Changing an antibody Fv against a YdhG-like protein

The target was a YdhG-like domain-containing protein from Alphaproteobacteria: MADLPTETLAVVQELSALIRAAHPGLVEGIKWNAPSFALDGTDLVTLGLQRDGTARLVLHRGAKAKDNSDFRFDDPDGLADWPAPDRGVVVIKNSTEMAAKAEPLVAMVRRWVGA

The starting heavy chain (HC) and light chain (LC), each numbered sequentially, were: VH: EVHLQQSGPELVKPGASVKMSCKTSGYTFTYYAMHWMKQSHGKSLEWIGGILTYSGVATYNQKFKVRATLTVGRSSSTAYMDLRSLTSEDSAVYYCVREDILGSYGLDVWGAGTTVTVSS VL: DIVLTQSPGSLTVSLGQRATISCRASESLLDFGDNYLHWYQQKPGQSPKLLIYRASELEFGIPARFNGSGSGTDFALTINPVEADDVATYFCQQDEDSPYTFGGGTKLEIK

Backbone model:
């Protein structure tokens, strides 16, 4: 049995709606077998899902191994972990956390895709 | 038991279109993406595209995007691929295969394939 | 497109020996700590069967004599010991980037 819980699918749908609202030019597709949103052909936001029902929202610039020496993006609310200056990971554990983070996450995603 | 039942073989003329189906059972259809693969005789596999079954959003290999259309029927738990403007190079076995939307854990369940033969 | 180059194209081993199949990627498949490379077995007349996901994780129901290793651009599938049931073609596949791509395959034969 490998089916997703109903709550996890609802979180994915809610995150997808939030990201679509951030910029009219975003095009939804598939990356890493998950919803991914591209602007001008570059994936900028990709969702990741875990079997325990947690979701990840990954902020990235599409390419790996980029030179990040001049790239800066502020995360004043500490919403994400930043394994690289241009790669942020937001973890959403359940529907309650989704509701709590929705407003600042929308703002963050808008800044990310608009930068 | 998870099962992907693909539609039967197709014999068509050059320039024709085919629409093949992949009816699923034994799992929740919307929890898996569906991918389509082409395998020419004696060759490796080519990815045609994938579709998020809960939303109907499809992503295509650029090589196929003008000729292939992926759709789903959620109420029937069935995925479809329409392939247009066929040539002899499209003679192949076409597989549907599911992928868990929890994140890239490989292509775990494959259909048996639909054989398409394009003859003049 | 990420090109996957498998070697050798075919491999003949004795029962009980070790078989090693190489897959080299034209770009790194390592992203956020995971390698987006998977291995499949295809027996004649059958559809492919998932063996290994994310370079090294054994799929449910697959015997432990199948082992995946490597990271970044260099990956290997090892079968030890080789059994008669292992006569098949083996493919590596990546889903790090679109389009998903496959290696050319390695045919394993028993002498």
């Amino acid at each position: 049995m490998a089916d997703l819980p109903t709550e996890t699918l609802a979180v994915v749908q809610e995150l997808s709606a939030l990201i679509r609202a951030a910029h009219p030019g975003l095009v939804e597709g598939i990356k890493w077998n998950a919803p991914s949103f591209a602007l001008d052909g570059t994936d900028l936001v990709t969702l990741g899902l875990q079997r325990d029902g947690t979701a990840r929202l990954v902020l990235h610039r599409g390419a790996k191994a980029k030179d990040n020496s001049d790239f800066r993006f502020d995360d004043p609310d500490g919403l994400a972990d930043w394994p690289a200056p241009d790669r942020g990971v937001v973890v959403i554990k359940n529907s309650t956390e989704m509701a709590a983070k929705a407003e600042p996450l929308v703002a963050m995603v808008r800044r990310w895709v608009g930068a | 038991e998870v099962h992907l039942q693909q539609s039967g073989p197709e014999l068509v003329k050059p320039g024709a279109s085919v629409k093949m189906s992949c009816k699923t059972s034994g799992y929740t259809f919307t929890y898996y993406a569906m991918h389509w693969m082409k395998q020419s005789h004696g060759k490796s596999l080519e990815w045609i595209g994938g579709i998020l079954t809960y939303s109907g959003v499809a992503t295509y290999n650029q090589k196929f995007k003008v000729r292939a259309t992926l759709t789903v029927g959620r109420s029937s738990s069935t995925a479809y691929m329409d392939l247009r403007s066929l040539t002899s190079e499209d003679s192949a076995v076409y597989y549907c295969v599911r992928e868990d939307i929890l994140g890239s854990y490989g292509l775990d369940v494959w259909g048996a394939g639909t054989t398409v033969t394009v003859s003049s | 497109d990420i090109v996957l180059t498998q070697s050798p194209g075919s491999l003949t081993v004795s029962l009980g020996q070790r078989a090693t199949i190489s897959c080299r990627a034209s770009e790194s498949l390592l992203d956020f700590g995971d390698n987006y490379l998977h291995w499949y077995q295809q027996k004649p007349g059958q559809s492919p069967k998932l063996l290994i996901y994310r370079a090294s994780e054994l799929e449910f129901g697959i015997p432990a004599r199948f082992n995946g290793s490597g990271s970044g651009t260099d990956f290997a599938l090892t079968i030890n010991p080789v059994e008669a049931d292992d006569v098949a073609t083996y493919f590596c596949q990546q889903d790090e980037d679109s389009p998903y791509t496959f290696g050319g395959g390695t045919k394993l034969e028993i002498k």

All structures and binding outcomes here were computed, not measured.

The first trial changed HC Gly103 to Glu, and the predicted verdict was a greatly impaired binder. The glycine, in CDR-H3, had just brushed target Trp32 and Leu49. The variant could not be placed reliably on the target, so a poor fit for the larger, charged side chain is only a guess.

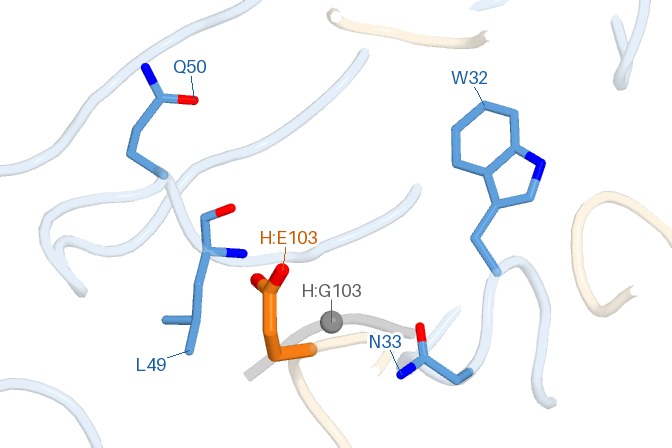
HC Gly103 to Glu near target Trp32, Asn33 and Leu49, with the old side chain gray, the new one orange and target residues blue. Dashes in these pictures mark polar contacts in a single prediction; the discussion ignores those that don't recur across predictions.

HC Tyr31 to Ile, in CDR-H1, improved predicted affinity and was kept. The tyrosine had lain against target Asp3, Leu4 and Leu9 and hydrogen-bonded to the Leu4 backbone. Isoleucine held only Leu9, while HC Leu102 traded target Leu4 for Val12, Ala34 and Pro35. The smaller side chain may have let CDR-H3 settle onto that nonpolar patch.

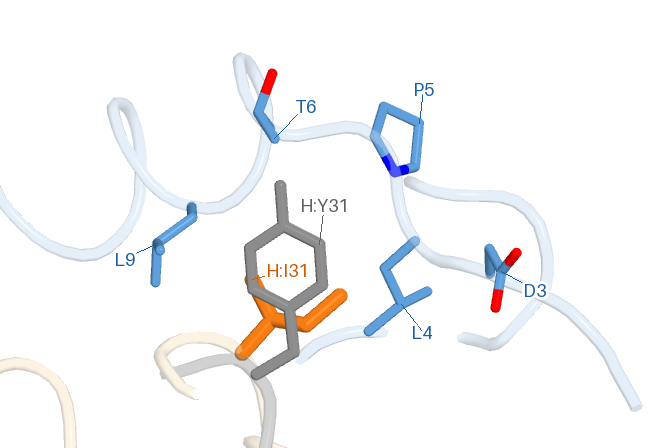
HC Tyr31 to Ile near target Asp3, Leu4 and Leu9.

The model suggested that HC Thr59 to Trp, in CDR-H2, left affinity lower than in the best design so far. Tryptophan still packed against target Ile30 and reached Asn33, but lost threonine's hydrogen bond to the Ile30 backbone. HC Val57 also came off target Glu28, so the bulky ring may have unsettled its neighbors.

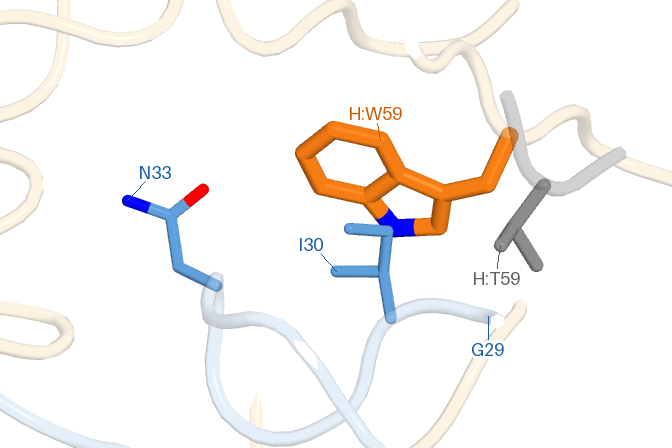
HC Thr59 to Trp near target Ile30 and Asn33.

Next came HC Leu102 to Phe, in CDR-H3, which improved modelled binding and was carried forward. Both residues rested on target Ala34, Pro35 and Leu49 and shared a backbone hydrogen bond with Leu49, though phenylalanine dropped Val12. The contacts alone didn't explain the gain, but a flat ring may have covered this hydrophobic surface better.

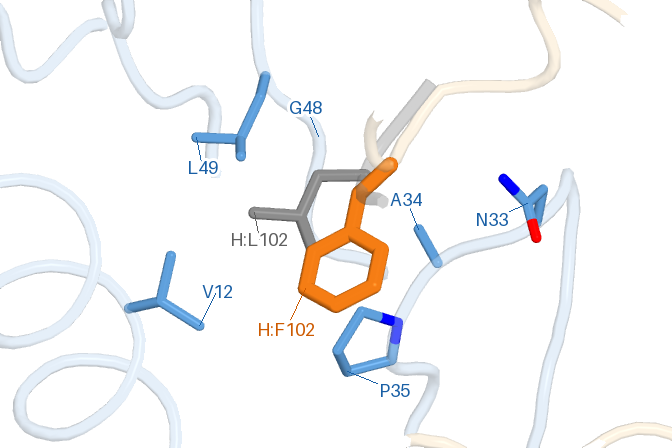
HC Leu102 to Phe near target Val12, Ala34, Pro35 and Leu49.

The binder bearing HC Ser55 to Leu, in CDR-H2, was predicted to engage the target far less tightly than the best design so far. Serine had grazed target Glu28, whereas leucine reached Pro35. The binder shifted, HC Thr59 lost its hydrogen bond to target Ile30, and LC Asp31 and Phe32 both left target Trp32. The new hydrophobic contact apparently cost more elsewhere than it earned.

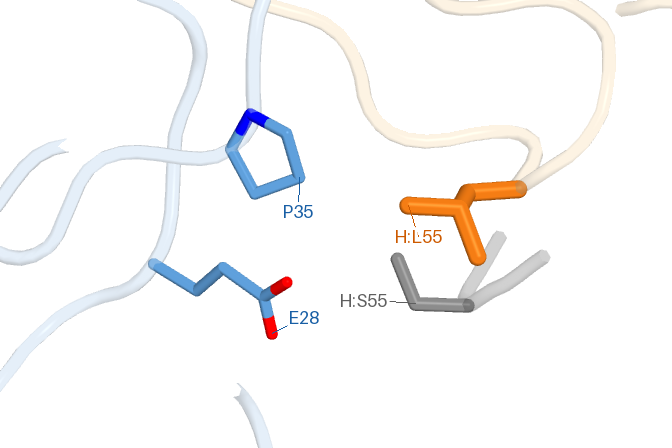
HC Ser55 to Leu near target Glu28 and Pro35.

As for HC Tyr105 to Met, in CDR-H3, the binder ended up with worse predicted binding. Tyrosine had leaned on target Arg51, which methionine hardly reached. Aromatic rings pair well with arginine's flat, charged end, and a thin, flexible chain was probably a poor substitute.

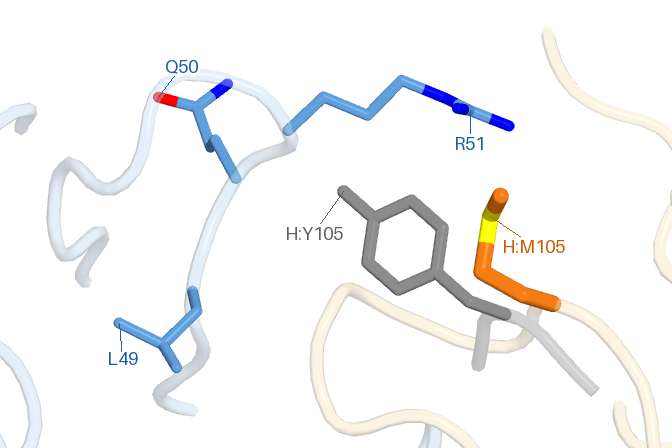
HC Tyr105 to Met near target Arg51.

For HC Phe102 to Tyr, the computed verdict was an impaired binder. The ring kept target Leu49 but left Ala34 and Pro35 for Leu4 and Arg51. The backbone hydrogen bond to Leu49 disappeared, and HC Ile101 lost target Leu4. The added hydroxyl likely suited the nonpolar site poorly.

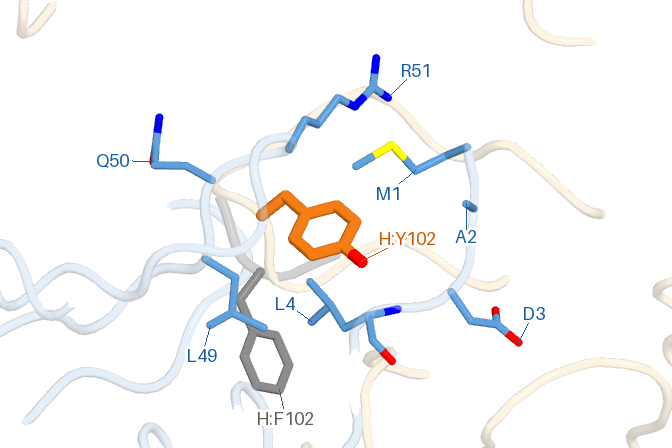
HC Phe102 to Tyr near target Leu4, Leu49 and Arg51.

HC Ser104 to Arg, in CDR-H3, raised predicted affinity and joined the best design so far. Arginine kept serine's packing against target Trp32 without its backbone hydrogen bond. The binder repositioned, bringing HC Phe102 onto target Pro5 and Thr8, while HC Thr59 lost its hydrogen bond to target Ile30. A cation-pi interaction with Trp32 may have helped, though its effect couldn't be separated from the shift.

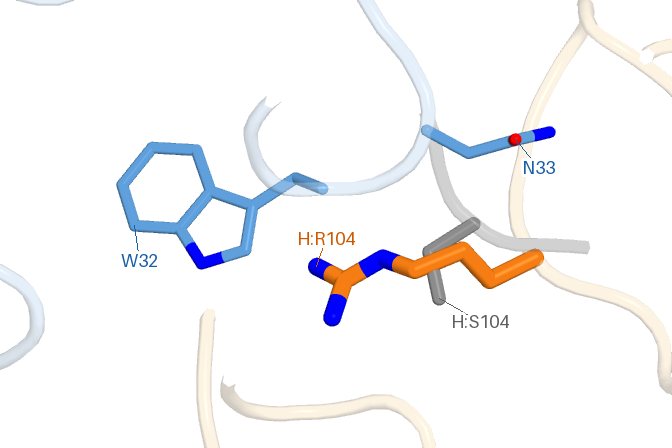
HC Ser104 to Arg near target Trp32 and Asn33.

According to the model, HC Ile101 to Tyr, in CDR-H3, lowered affinity. Isoleucine had contacted both target Leu9 and Leu49, and tyrosine retained only Leu49. A compact, branched side chain seemed to fit between these leucines better than a long ring with a polar tip.

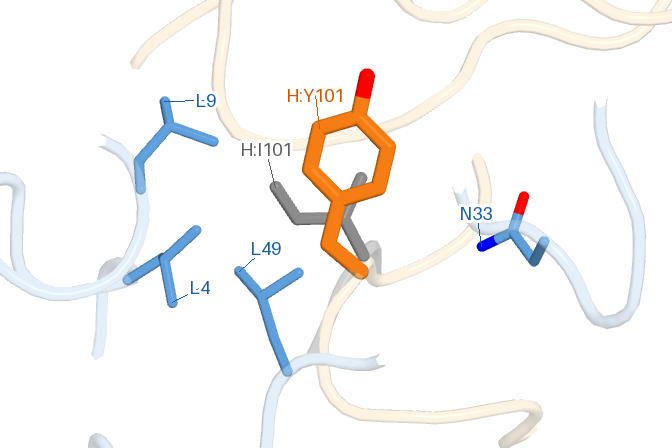
HC Ile101 to Tyr near target Leu9 and Leu49.

HC Gly103 to Glu was tried again, now on the best design so far, and impaired predicted binding. Glycine had only skimmed target Asn33 and Leu49. The glutamate's backbone hydrogen-bonded to Asn33, but HC His35 lost its own bond to that residue, and LC Phe32 moved from target Val58 to Arg87. Taken with the first trial, this suggested the loop needed glycine's small size or flexibility.

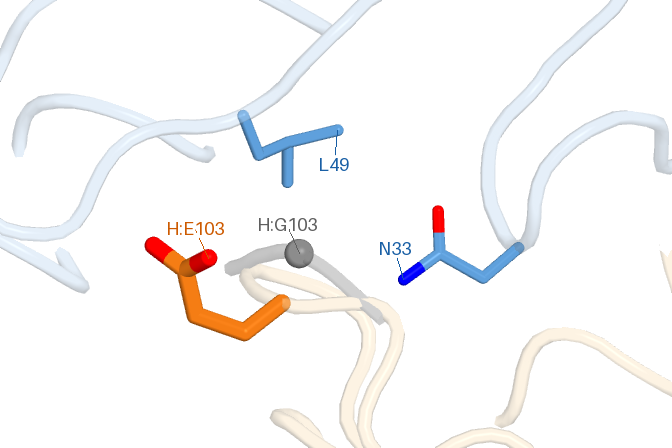
HC Gly103 to Glu near target Asn33 and Leu49.

With HC Ile31 to Asp, the binder was expected to hold the target far less tightly than the best design so far. By now isoleucine touched target Pro5 and Leu9 only lightly, and aspartate sat as loosely by Leu4 and Leu9. Yet the binder moved, breaking the salt bridge from HC Asp100 to target Arg51 and pulling HC Ile101 off target Leu49. A negative charge was probably unwelcome beside these leucines and target Asp3.

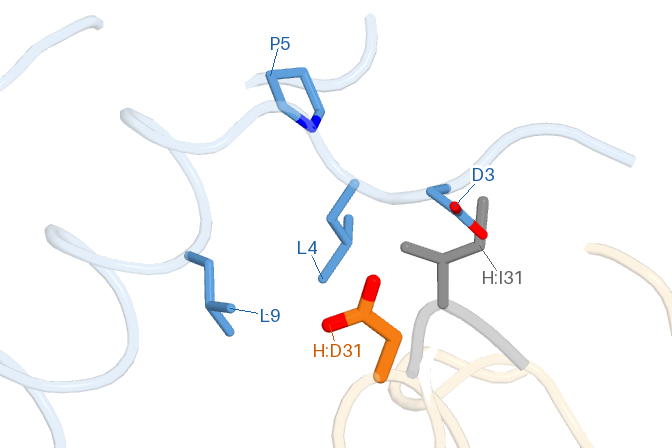
HC Ile31 to Asp near target Asp3, Leu4, Pro5 and Leu9.

After HC Arg104 to Met, modelled binding ended up far worse. Methionine abandoned target Trp32 for Leu49 and Arg51, and the binder shifted, again losing the HC Asp100 salt bridge and the HC Ile101 contact with target Leu49. Serine and arginine had both stayed on Trp32, so the hydrophobic methionine may have drawn the loop toward the wrong patch.

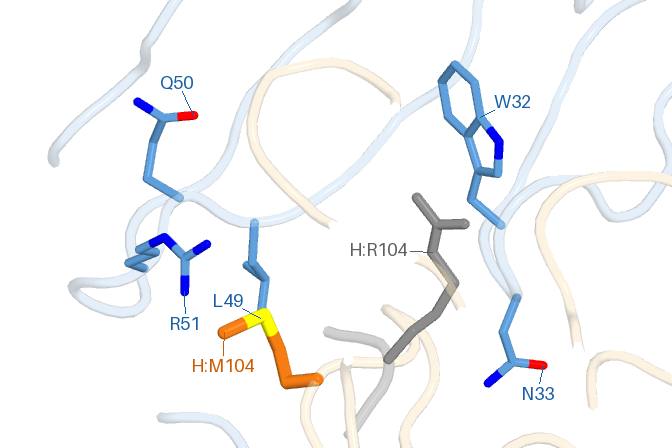
HC Arg104 to Met near target Trp32, Leu49 and Arg51.

The predicted verdict on HC Tyr54 to Phe, in CDR-H2, was an improved binder, and the change was kept. The ring stayed on target Leu9 and exchanged Gln13 for Pro35, while the backbone of HC Glu99 gained a hydrogen bond to target Asn33. Removing the hydroxyl plausibly let the ring sit in more nonpolar surroundings.

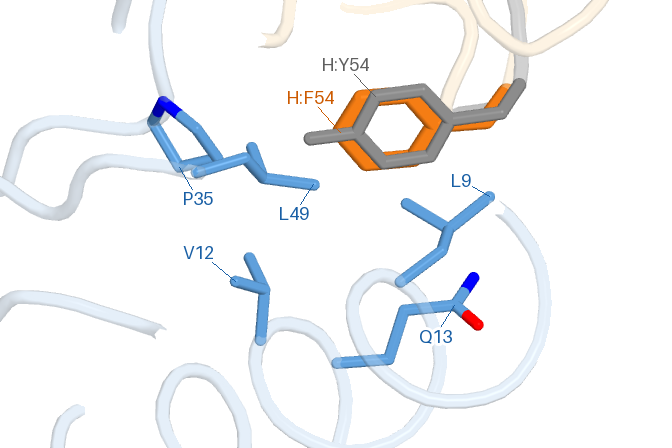
HC Tyr54 to Phe near target Leu9, Gln13 and Pro35.

HC Asp100 to Trp, in CDR-H3, greatly weakened predicted affinity. Tryptophan kept the backbone hydrogen bond to target Asn33 and spread over Leu4, Leu49, Gln50 and Arg51, but could not replace aspartate's salt bridge with Arg51. HC Phe102 also moved from target Pro5 and Thr8 to Val12 and Pro35. The extra packing apparently didn't make up for the lost charge pair and the rearranged loop.

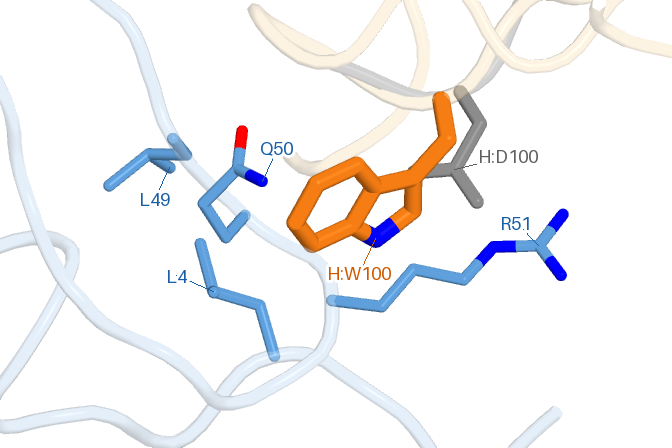
HC Asp100 to Trp near target Leu4, Leu49, Gln50 and Arg51.

The best design overall carried HC Tyr31 to Ile, Tyr54 to Phe, Leu102 to Phe and Ser104 to Arg. It was predicted to bind far better than the starting design, with a confidently modelled interface: VH: EVHLQQSGPELVKPGASVKMSCKTSGYTFTIYAMHWMKQSHGKSLEWIGGILTFSGVATYNQKFKVRATLTVGRSSSTAYMDLRSLTSEDSAVYYCVREDIFGRYGLDVWGAGTTVTVSS VL: DIVLTQSPGSLTVSLGQRATISCRASESLLDFGDNYLHWYQQKPGQSPKLLIYRASELEFGIPARFNGSGSGTDFALTINPVEADDVATYFCQQDEDSPYTFGGGTKLEIK

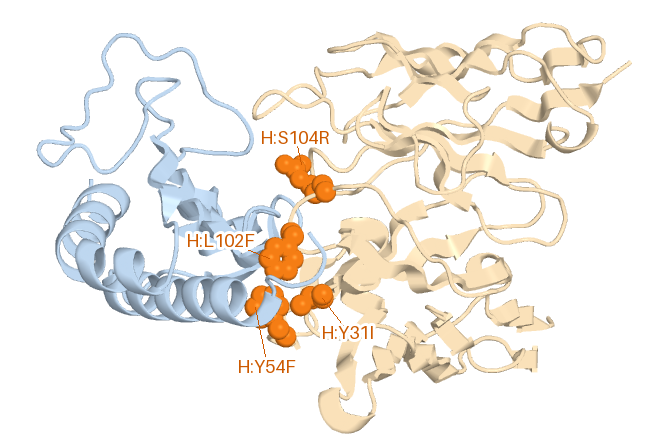
The whole final complex, with the target pale blue, the binder pale orange and the changed side chains as orange spheres.

The predictions favored nonpolar side chains against the target's hydrophobic surface around Pro5, Leu9, Pro35 and Leu49. That meant phenylalanine over tyrosine at HC 54 and 102, and isoleucine at HC 101 and, near the edge, HC 31. Target Trp32 was best served by arginine at HC 104, and target Arg51 by aspartate at HC 100 and tyrosine at HC 105. Small residues were preferred at HC 55, 59 and 103.

Other contacts in the final model went untested. HC His35 and the backbone of HC Glu99 hydrogen-bonded to target Asn33, and HC Leu52 covered target Ile30, Ala34 and Pro35. LC Phe32 lay against target Trp32, while LC Asp31 and Asp97 formed salt bridges with target Arg87 and Lys31, respectively.

The predictions argued against acidic residues at HC 31 and 103, methionine at HC 104 and 105, and added bulk at HC 55, 59, 100 and 101. Above all, they disfavored gaining local packing at the cost of the hold on target Trp32 or the salt bridge to target Arg51.